A leucine projecting from a loop of the bacterial protein AroM was the landmark of this binding site. The starting design, a 73-residue minibinder, gathered a helix and a loop around it, while its first strand paired with a strand of the target.

Target sequence: MLDNQGYDVILLMSTAPIKGLTARNAILLEPMRIIPPLVASIVDGHQVGVIVPIEELMDNQEAKWHVLEKVPLYALANPFWDSEAKLIAAGKELLERGADVLILDCLGFHQHHRDLLQKALDVPVLLSNVLMARLASELLM

Starting binder: DLFFIWNMFGDPEDTFEFEIDAEDLTVEAASPQSKEVAKEVRKYIEDNPDADFQDIIIAFTHRYAKKIFDKRQ

Backbone model:
Amino acid sequence: MLDNQGYDVILLMSTAPIKGLTARNAILLEPMRIIPPLVASIVDGHQVGVIVPIEELMDNQEAKWHVLEKVPLYALANPFWDSEAKLIAAGKELLERGADVLILDCLGFHQHHRDLLQKALDVPVLLSNVLMARLASELLM
Amino acid sequence: DLFFIWNMFGDPEDTFEFEIDAEDLTVEAASPQSKEVAKEVRKYIEDNPDADFQDIIIAFTHRYAKKIFDKRQ
């Protein structure tokens, strides 16, 4: 379907696999295949806390992060509906429960949200969408 | 060239598709529902001449995510 268009890179920003999508002529950047192993390599056994934007996405989180050595801790905060204070409170809750690295795992989170948490809580924060954007940028340079 | 697909929740009706020419950073919608976001991102690029490719991808991601969450609120 997409491979017939002559693309060098196909960037997929999805929370679920897209059926039938294959890359015959292009590099396919699929976050469900790339992000969990990448995070597992970075965190190296640290306790991960994942901030999830809505409860509906909680159902897939255990399968998504199964490669991690320690089962992640979860908290809810939405980048569009919730206040900055609620985001900080969610991050603080995760730290109090033992997280020592946070992941903002939603397409709606961006640099501002990471900066806010790092300033307030002094904790490493990963943005899955930024990681994917950087990979795409490296492949096109 | 780069082809982008956004589908946050796996719903085919919420799949947005774009083409970006990496050399000149031109942006085209590849589906009817993507036209408004493509227009918004083209304006972002015009208003932010210092934006790099990573900034443009993130601009797409946020505008797409906002539309999806607005539908759910």
């Amino acid at each position: 379907m997409l491979d017939n268009q002559g693309y060098d890179v196909i960037l997929l920003m999805s929370t679920a696999p897209i059926k039938g999508l294959t890359a015959r002529n292009a590099i396919l950047l699929e976050p469900m295949r790339i992000i969990p192993p990448l995070v597992a390599s970075i965190v190296d056994g640290h306790q991960v806390g994942v901030i999830v934007p809505i409860e509906e996405l909680m159902d897939n989180q255990e399968a998504k992060w199964h490669v991690l050595e320690k089962v992640p801790l979860y908290a809810l905060a939405n980048p569009f509906w919730d206040s900055e204070a609620k985001l900080i409170a969610a991050g603080k809750e995760l730290l109090e429960r033992g997280a020592d690295v946070l992941i903002l795992d939603c397409l709606g989170f961006h640099q501002h949200h990471r900066d806010l948490l790092q300033k307030a809580l002094d904790v490493p924060v990963l943005l899955s969408n930024v990681l994917m954007a950087r990979l795409a940028s490296e492949l096109l340079m | 060239d780069l082809f982008f697909i956004w589908n946050m929740f796996g719903d085919p009706e919420d799949t947005f598709e774009f083409e970006i020419d990496a050399e000149d950073l031109t942006v085209e919608a590849a589906s009817p529902q993507s036209k408004e976001v493509a227009k918004e991102v083209r304006k972002y690029i015009e208003d932010n001449p210092d934006a790099d490719f990573q900034d443009i991808i993130i601009a797409f991601t946020h505008r797409y995510a906002k539309k999806i969450f607005d539908k759910r609120q």

All structures and binding effects described here were computed, and none was measured. The leucine was target Leu107, and the paired target strand ran from Val9 to Ser14. The binder's second helix stretched from the target helix bearing Ala133 to the loop bearing Phe80 and Trp81. Each variant carried mutations in the binder and was compared with the baseline, the best design up to that point.

## Variant 1: Positions 54 and 72

Gln54→Thr/Arg72→His left predicted affinity about the same. Early in the second helix, Thr54 kept the glutamine's contacts with target Ala133 and Arg134 and added a hydrogen bond to Ser137. At the far end, His72 gave up the salt bridge to target Glu56. The effects may have cancelled, or both may have been small. The starting design remained the baseline.

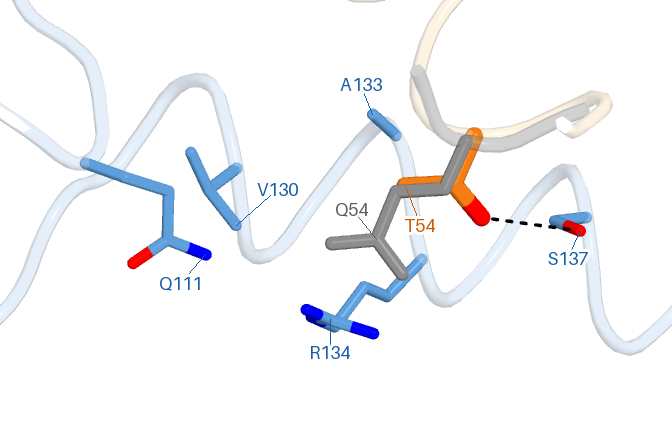
Gln54→Thr beside target Ala133, Arg134 and Ser137, with the old side chain gray, the new one orange and target residues blue. In every panel, a dashed line is a polar contact in that particular model; the discussion ignores those that don't recur across predictions.

## Variant 2: Position 57

Ile57→Met scored level with the baseline and was not kept. Both side chains lay against target Ala133 from the second helix, and the longer methionine also reached target Leu11. The extra hydrophobic contact apparently added little.

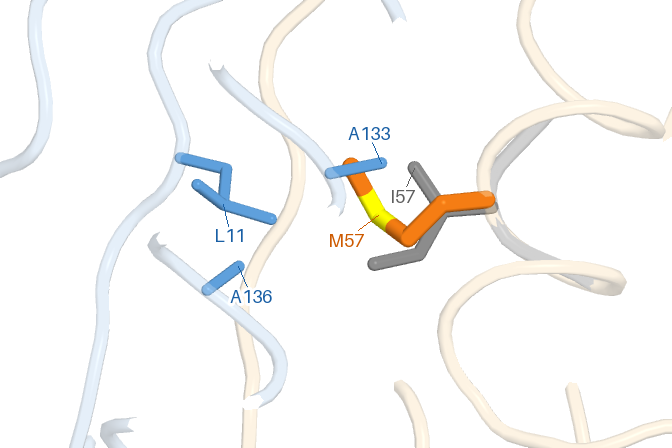
Ile57→Met with target Leu11, Ala133 and Ala136.

## Variant 3: Position 7

Asn7→Leu made no appreciable difference to the score. At the end of the first strand, Asn7 had formed backbone hydrogen bonds with target Met13, Ser14 and Thr15, whereas leucine simply rested against Met13. Contacts also shifted at the strand's other end. These changes did not explain the steady score, and Asn7 stayed.

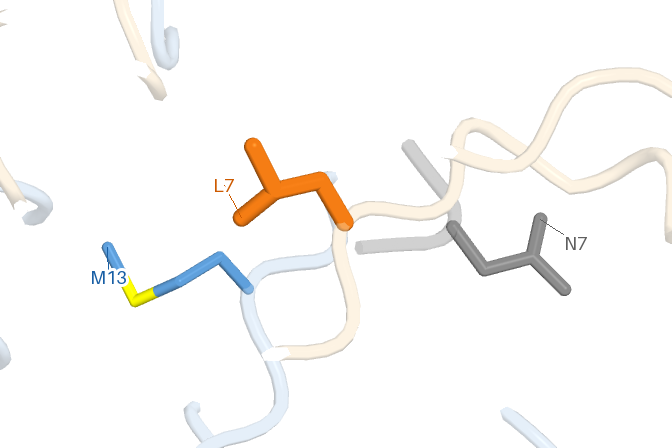
Asn7→Leu near target Met13, with the old binder laid onto the new pose.

## Variant 4: Position 3

With Phe3→Val, predicted affinity was essentially unchanged, so the baseline stood. Valine lost the ring's contacts with target Leu2 and Tyr7 but preserved the backbone hydrogen bonds to target Val9 and Leu11. Valine suits strands well, and the pairing probably mattered more here than side-chain size.

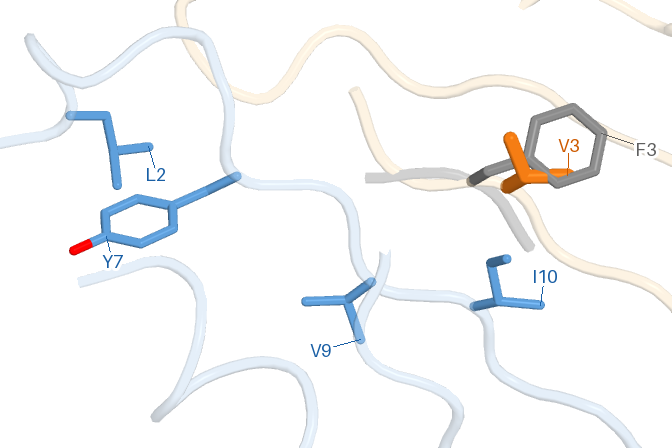
Phe3→Val among target Leu2, Tyr7, Val9 and Ile10.

## Variant 5: Position 19

Glu19→Tyr was comparable to the baseline by the score and was set aside. From the second strand, glutamate had touched and hydrogen-bonded to target Tyr7. The tyrosine found no lasting partner, which suggested that this interaction was dispensable.

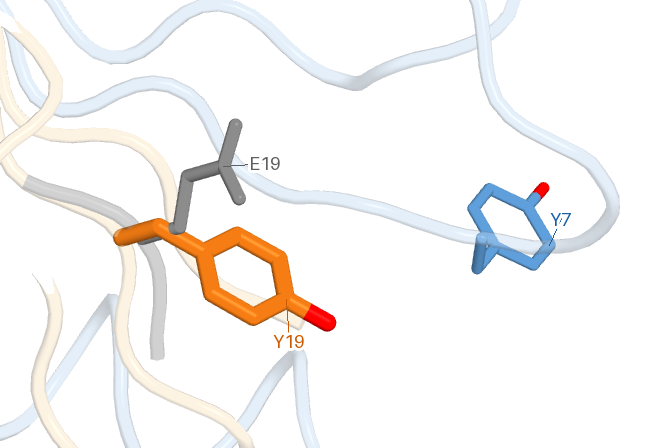
Glu19→Tyr beside target Tyr7.

## Variant 6: Positions 1 and 6

Asp1→Lys/Trp6→Leu scored far above the starting design and became the baseline. At the binder's amino terminus, Lys1 retained the hydrogen bonds to target Asp8, extended the backbone pairing to Val9 and lay against Tyr7. Replacing a negative charge near Asp8 may also have helped.

In the first strand, Trp6 had contacted target Met13, while Leu6 met both Met13 and Leu107. Nearby, binder Leu2 gained contact with target Leu11, and binder Phe4 with target Met13. The smaller side chain plausibly let the strand settle more snugly, although neither mutation was tested alone.

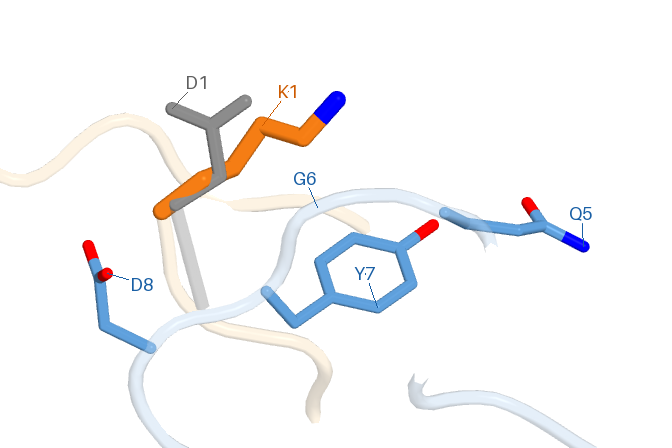
Asp1→Lys with target Gln5, Gly6, Tyr7 and Asp8.

## Variant 7: Positions 65 and 72

Ala65→Val/Arg72→His gave much lower predicted affinity and was discarded. In the second helix, Ala65 had fitted against target Phe80 and Leu107, and valine touched Gly108 as well. His72 again lost the salt bridge to target Glu56, and binder Asn7 lost its backbone bond to target Thr15. Because variant 1 had tolerated His72, crowding by the branched valine was a reasonable suspect, but the salt bridge could have mattered more in this baseline.

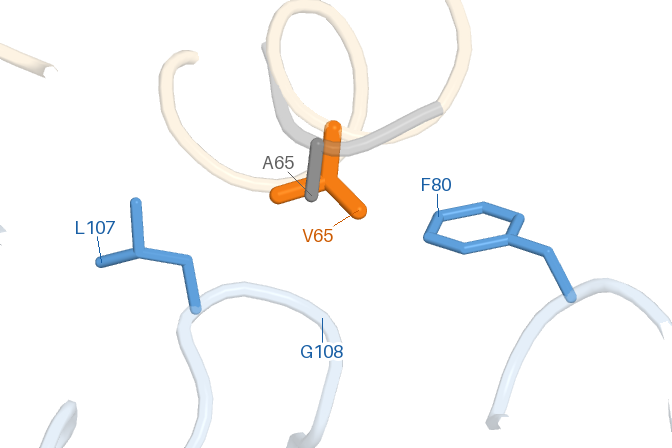
Ala65→Val against target Phe80, Leu107 and Gly108.

## Variant 8: Position 61

Thr61→Met was superior by the score and was carried forward. Midway along the second helix, threonine had touched target Met13 and Leu107 and hydrogen-bonded to the Leu107 backbone. Methionine surrendered that bond, kept both packing partners and reached target Asn129. Binder His62 also gained contact with target Gly108. A flexible, nonpolar side chain probably filled this space better, and methionine generally favors helices more than threonine does.

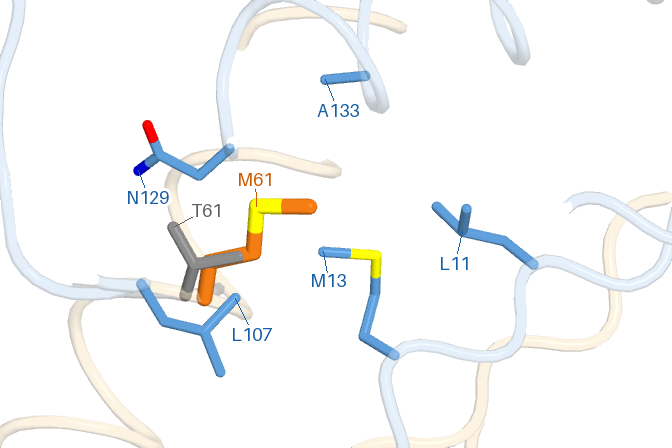
Thr61→Met among target Leu11, Met13, Leu107, Asn129 and Ala133.

## Variant 9: Position 54

Gln54→Val roughly matched the new baseline in predicted affinity and was not adopted. Valine touched target Ala133 and Arg134 just as glutamine had, so a polar side chain seemed unnecessary here. Farther along the helix, binder His62 lost its hydrogen bonds to target Phe109 and His110 without evident net cost.

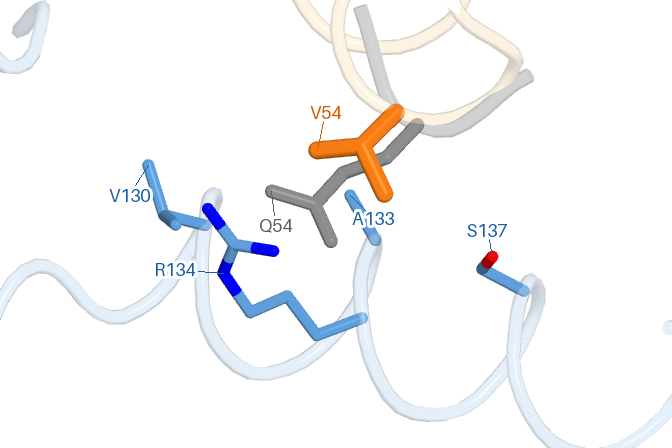
Gln54→Val near target Val130, Ala133, Arg134 and Ser137.

## Variant 10: Positions 58 and 62

Ile58→Ser/His62→Leu scored below the baseline, and both helix mutations were dropped. Ile58 had covered target Val130 and Ala133, but the small, polar serine only grazed Ala133. His62 had lain along target Gly108, Phe109 and His110, hydrogen-bonding to the Phe109 backbone and to His110. Leucine touched target Phe80 and His110 without such bonds. Since variant 9 had lost those bonds harmlessly, reduced packing at position 58 seemed the likelier cause, though it was not isolated.

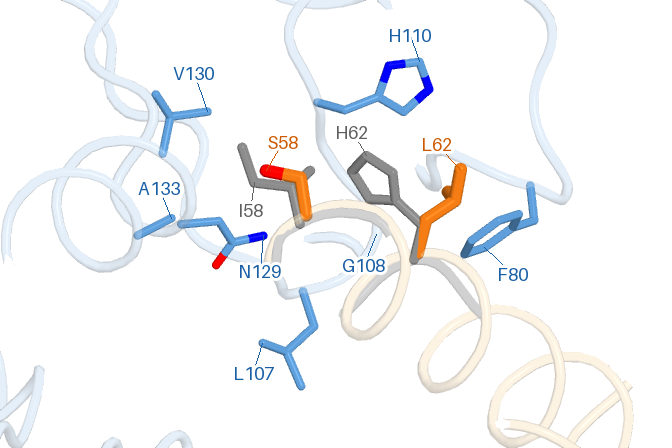
Ile58→Ser/His62→Leu with target Phe80, Gly108, His110, Val130 and Ala133.

## Variant 11: Positions 2 and 19

For Leu2→Phe/Glu19→Trp, predicted affinity was lower, and the baseline was retained. In the first strand, phenylalanine kept the leucine's contacts with target Val9 and Leu140 but not Leu11. Trp19 leaned on target Tyr7 without the glutamate's hydrogen bond. Either bulky ring may have fitted poorly, although the earlier tolerance of tyrosine at position 19 pointed tentatively to position 2.

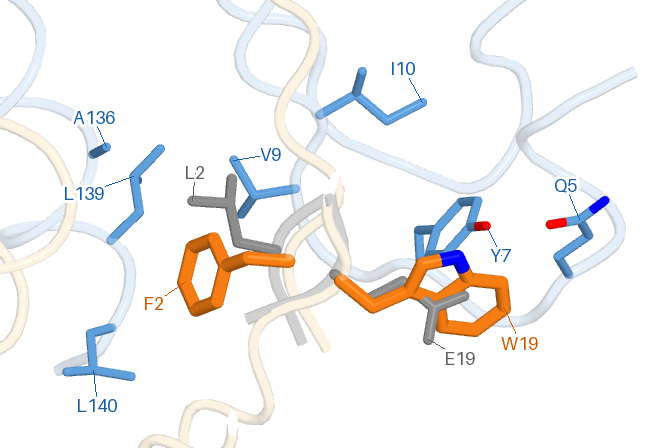
Leu2→Phe/Glu19→Trp near target Tyr7, Val9 and Leu140.

## Variant 12: Position 62

His62→Gln scored on a par with the baseline, so histidine stayed. Glutamine lost the hydrogen bond to target His110 but still touched that residue, and it bonded to the backbone of Gly108 as well as Phe109. Its amide appeared to be an adequate substitute for the ring along this loop.

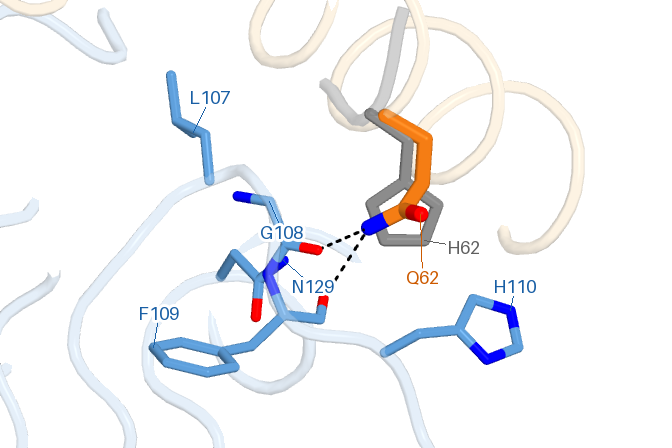
His62→Gln alongside target Gly108, Phe109 and His110.

## Variant 13: Position 7

Asn7→Trp proved inferior by the score and was rejected. Tryptophan kept the backbone pairing with target Met13 and reached Ile18, but left Ser14. Both this position and binder Gly10 lost their hydrogen bonds to target Thr15. Leucine at position 7 had also lost its Thr15 bond, without penalty, so the larger ring's disturbance of the adjoining binder loop was a more plausible explanation.

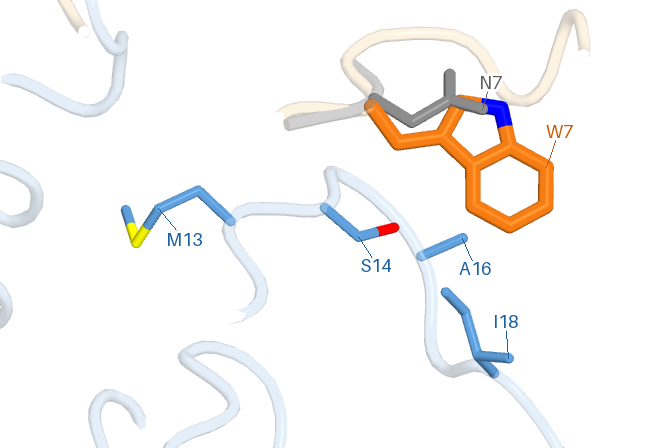
Asn7→Trp with target Met13, Ser14, Ala16 and Ile18.

## Variant 14: Positions 61 and 72

Met61→Leu/Arg72→His scored far below the baseline and went no further. Leucine kept the methionine's target partners, Met13, Leu107 and Asn129, while His72 traded the Glu56 salt bridge for a faint touch on target Trp81. Binder Leu6 lost contact with target Leu107, and binder His62 with target Gly108. Branching at position 61 may have displaced these neighbors, but its effect could not be separated from that of His72.

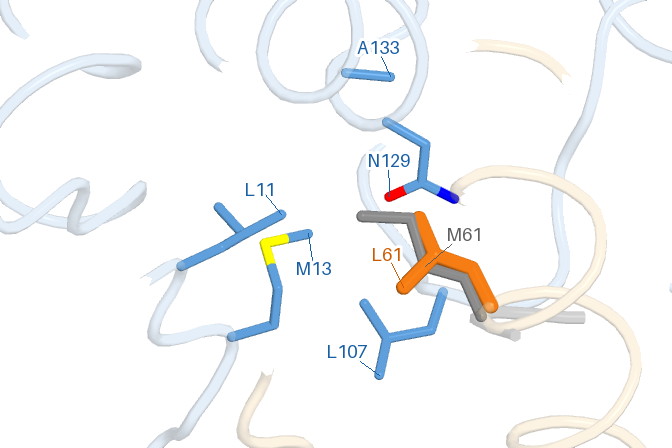
Met61→Leu among target Leu11, Met13, Leu107, Asn129 and Ala133.

## Variant 15: Positions 5 and 6

Ile5→Met/Leu6→Trp lowered predicted affinity sharply, and neither mutation was kept. The direct contacts persisted, with position 5 against target Leu12 and Ile18 and position 6 against target Met13 and Leu107. On either side, however, binder Phe4 lost target Met13, and binder Asn7 lost target Ser14 and Thr15. Together with variant 6, this suggested that tryptophan was too bulky for the strand to seat well, though Met5 may have contributed.

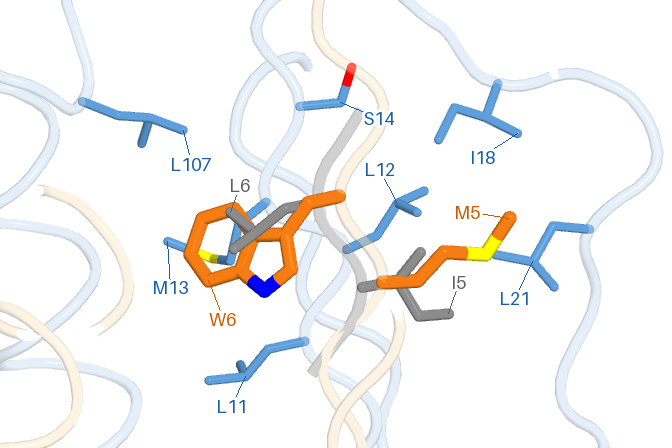
Ile5→Met/Leu6→Trp beside target Leu12, Met13, Ile18 and Leu107.

## Variant 16: Positions 53 and 58

Phe53→Leu/Ile58→Leu had higher predicted affinity and became the baseline. Near the start of the second helix, Leu53 preserved the ring's contacts with target Ser137 and Leu140. Leu58 kept target Val130 and Ala133 and added Asn129, while binder Ala22 gained contact with target Leu140. The binder and target helices may have fitted together better, helped by leucine's helical preference, but the gain belonged to the pair of mutations.

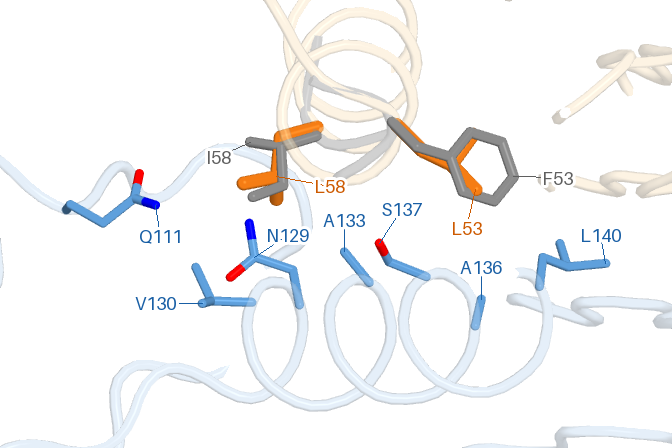
Phe53→Leu/Ile58→Leu along target Asn129, Val130, Ala133, Ser137 and Leu140.

## The resulting design

Variant 16 was the best overall. It carried Asp1→Lys/Trp6→Leu/Phe53→Leu/Ile58→Leu/Thr61→Met, scored far above the starting design and had a confidently predicted interface.

Final binder: KLFFILNMFGDPEDTFEFEIDAEDLTVEAASPQSKEVAKEVRKYIEDNPDADLQDIILAFMHRYAKKIFDKRQ

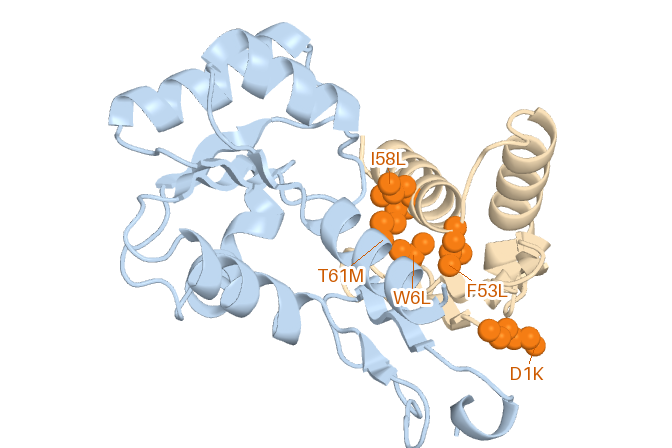
The final complex, with the target pale blue, the binder pale orange and side chains that differ from the start as orange spheres.

## What AroM asked of a binder

The predictions favored a first strand paired with the target backbone from Asp8 to Thr15, and nonpolar side chains fitted around target Met13 and Leu107. Binder Met61 was the only mutation to improve the score on its own. Lys1 with Leu6, and Leu53 with Leu58, were favored as pairs. Histidine or glutamine served at position 62, while positions 3, 19, 54 and 57 each tolerated some change. Binder Phe9 and Phe69 covered the patch around target Ile54 but were never varied.

The predictions disfavored tryptophan at binder position 7. They also disfavored combinations that put large rings at positions 2 or 6, serine at 58, or leucine at 61 or valine at 65 alongside the loss of Arg72. Keeping a small Ala65 and the Arg72 salt bridge to target Glu56 was therefore the cautious choice. Extra contacts alone did not ensure higher predicted affinity, and each side chain had to be judged by how well its neighbors stayed seated too.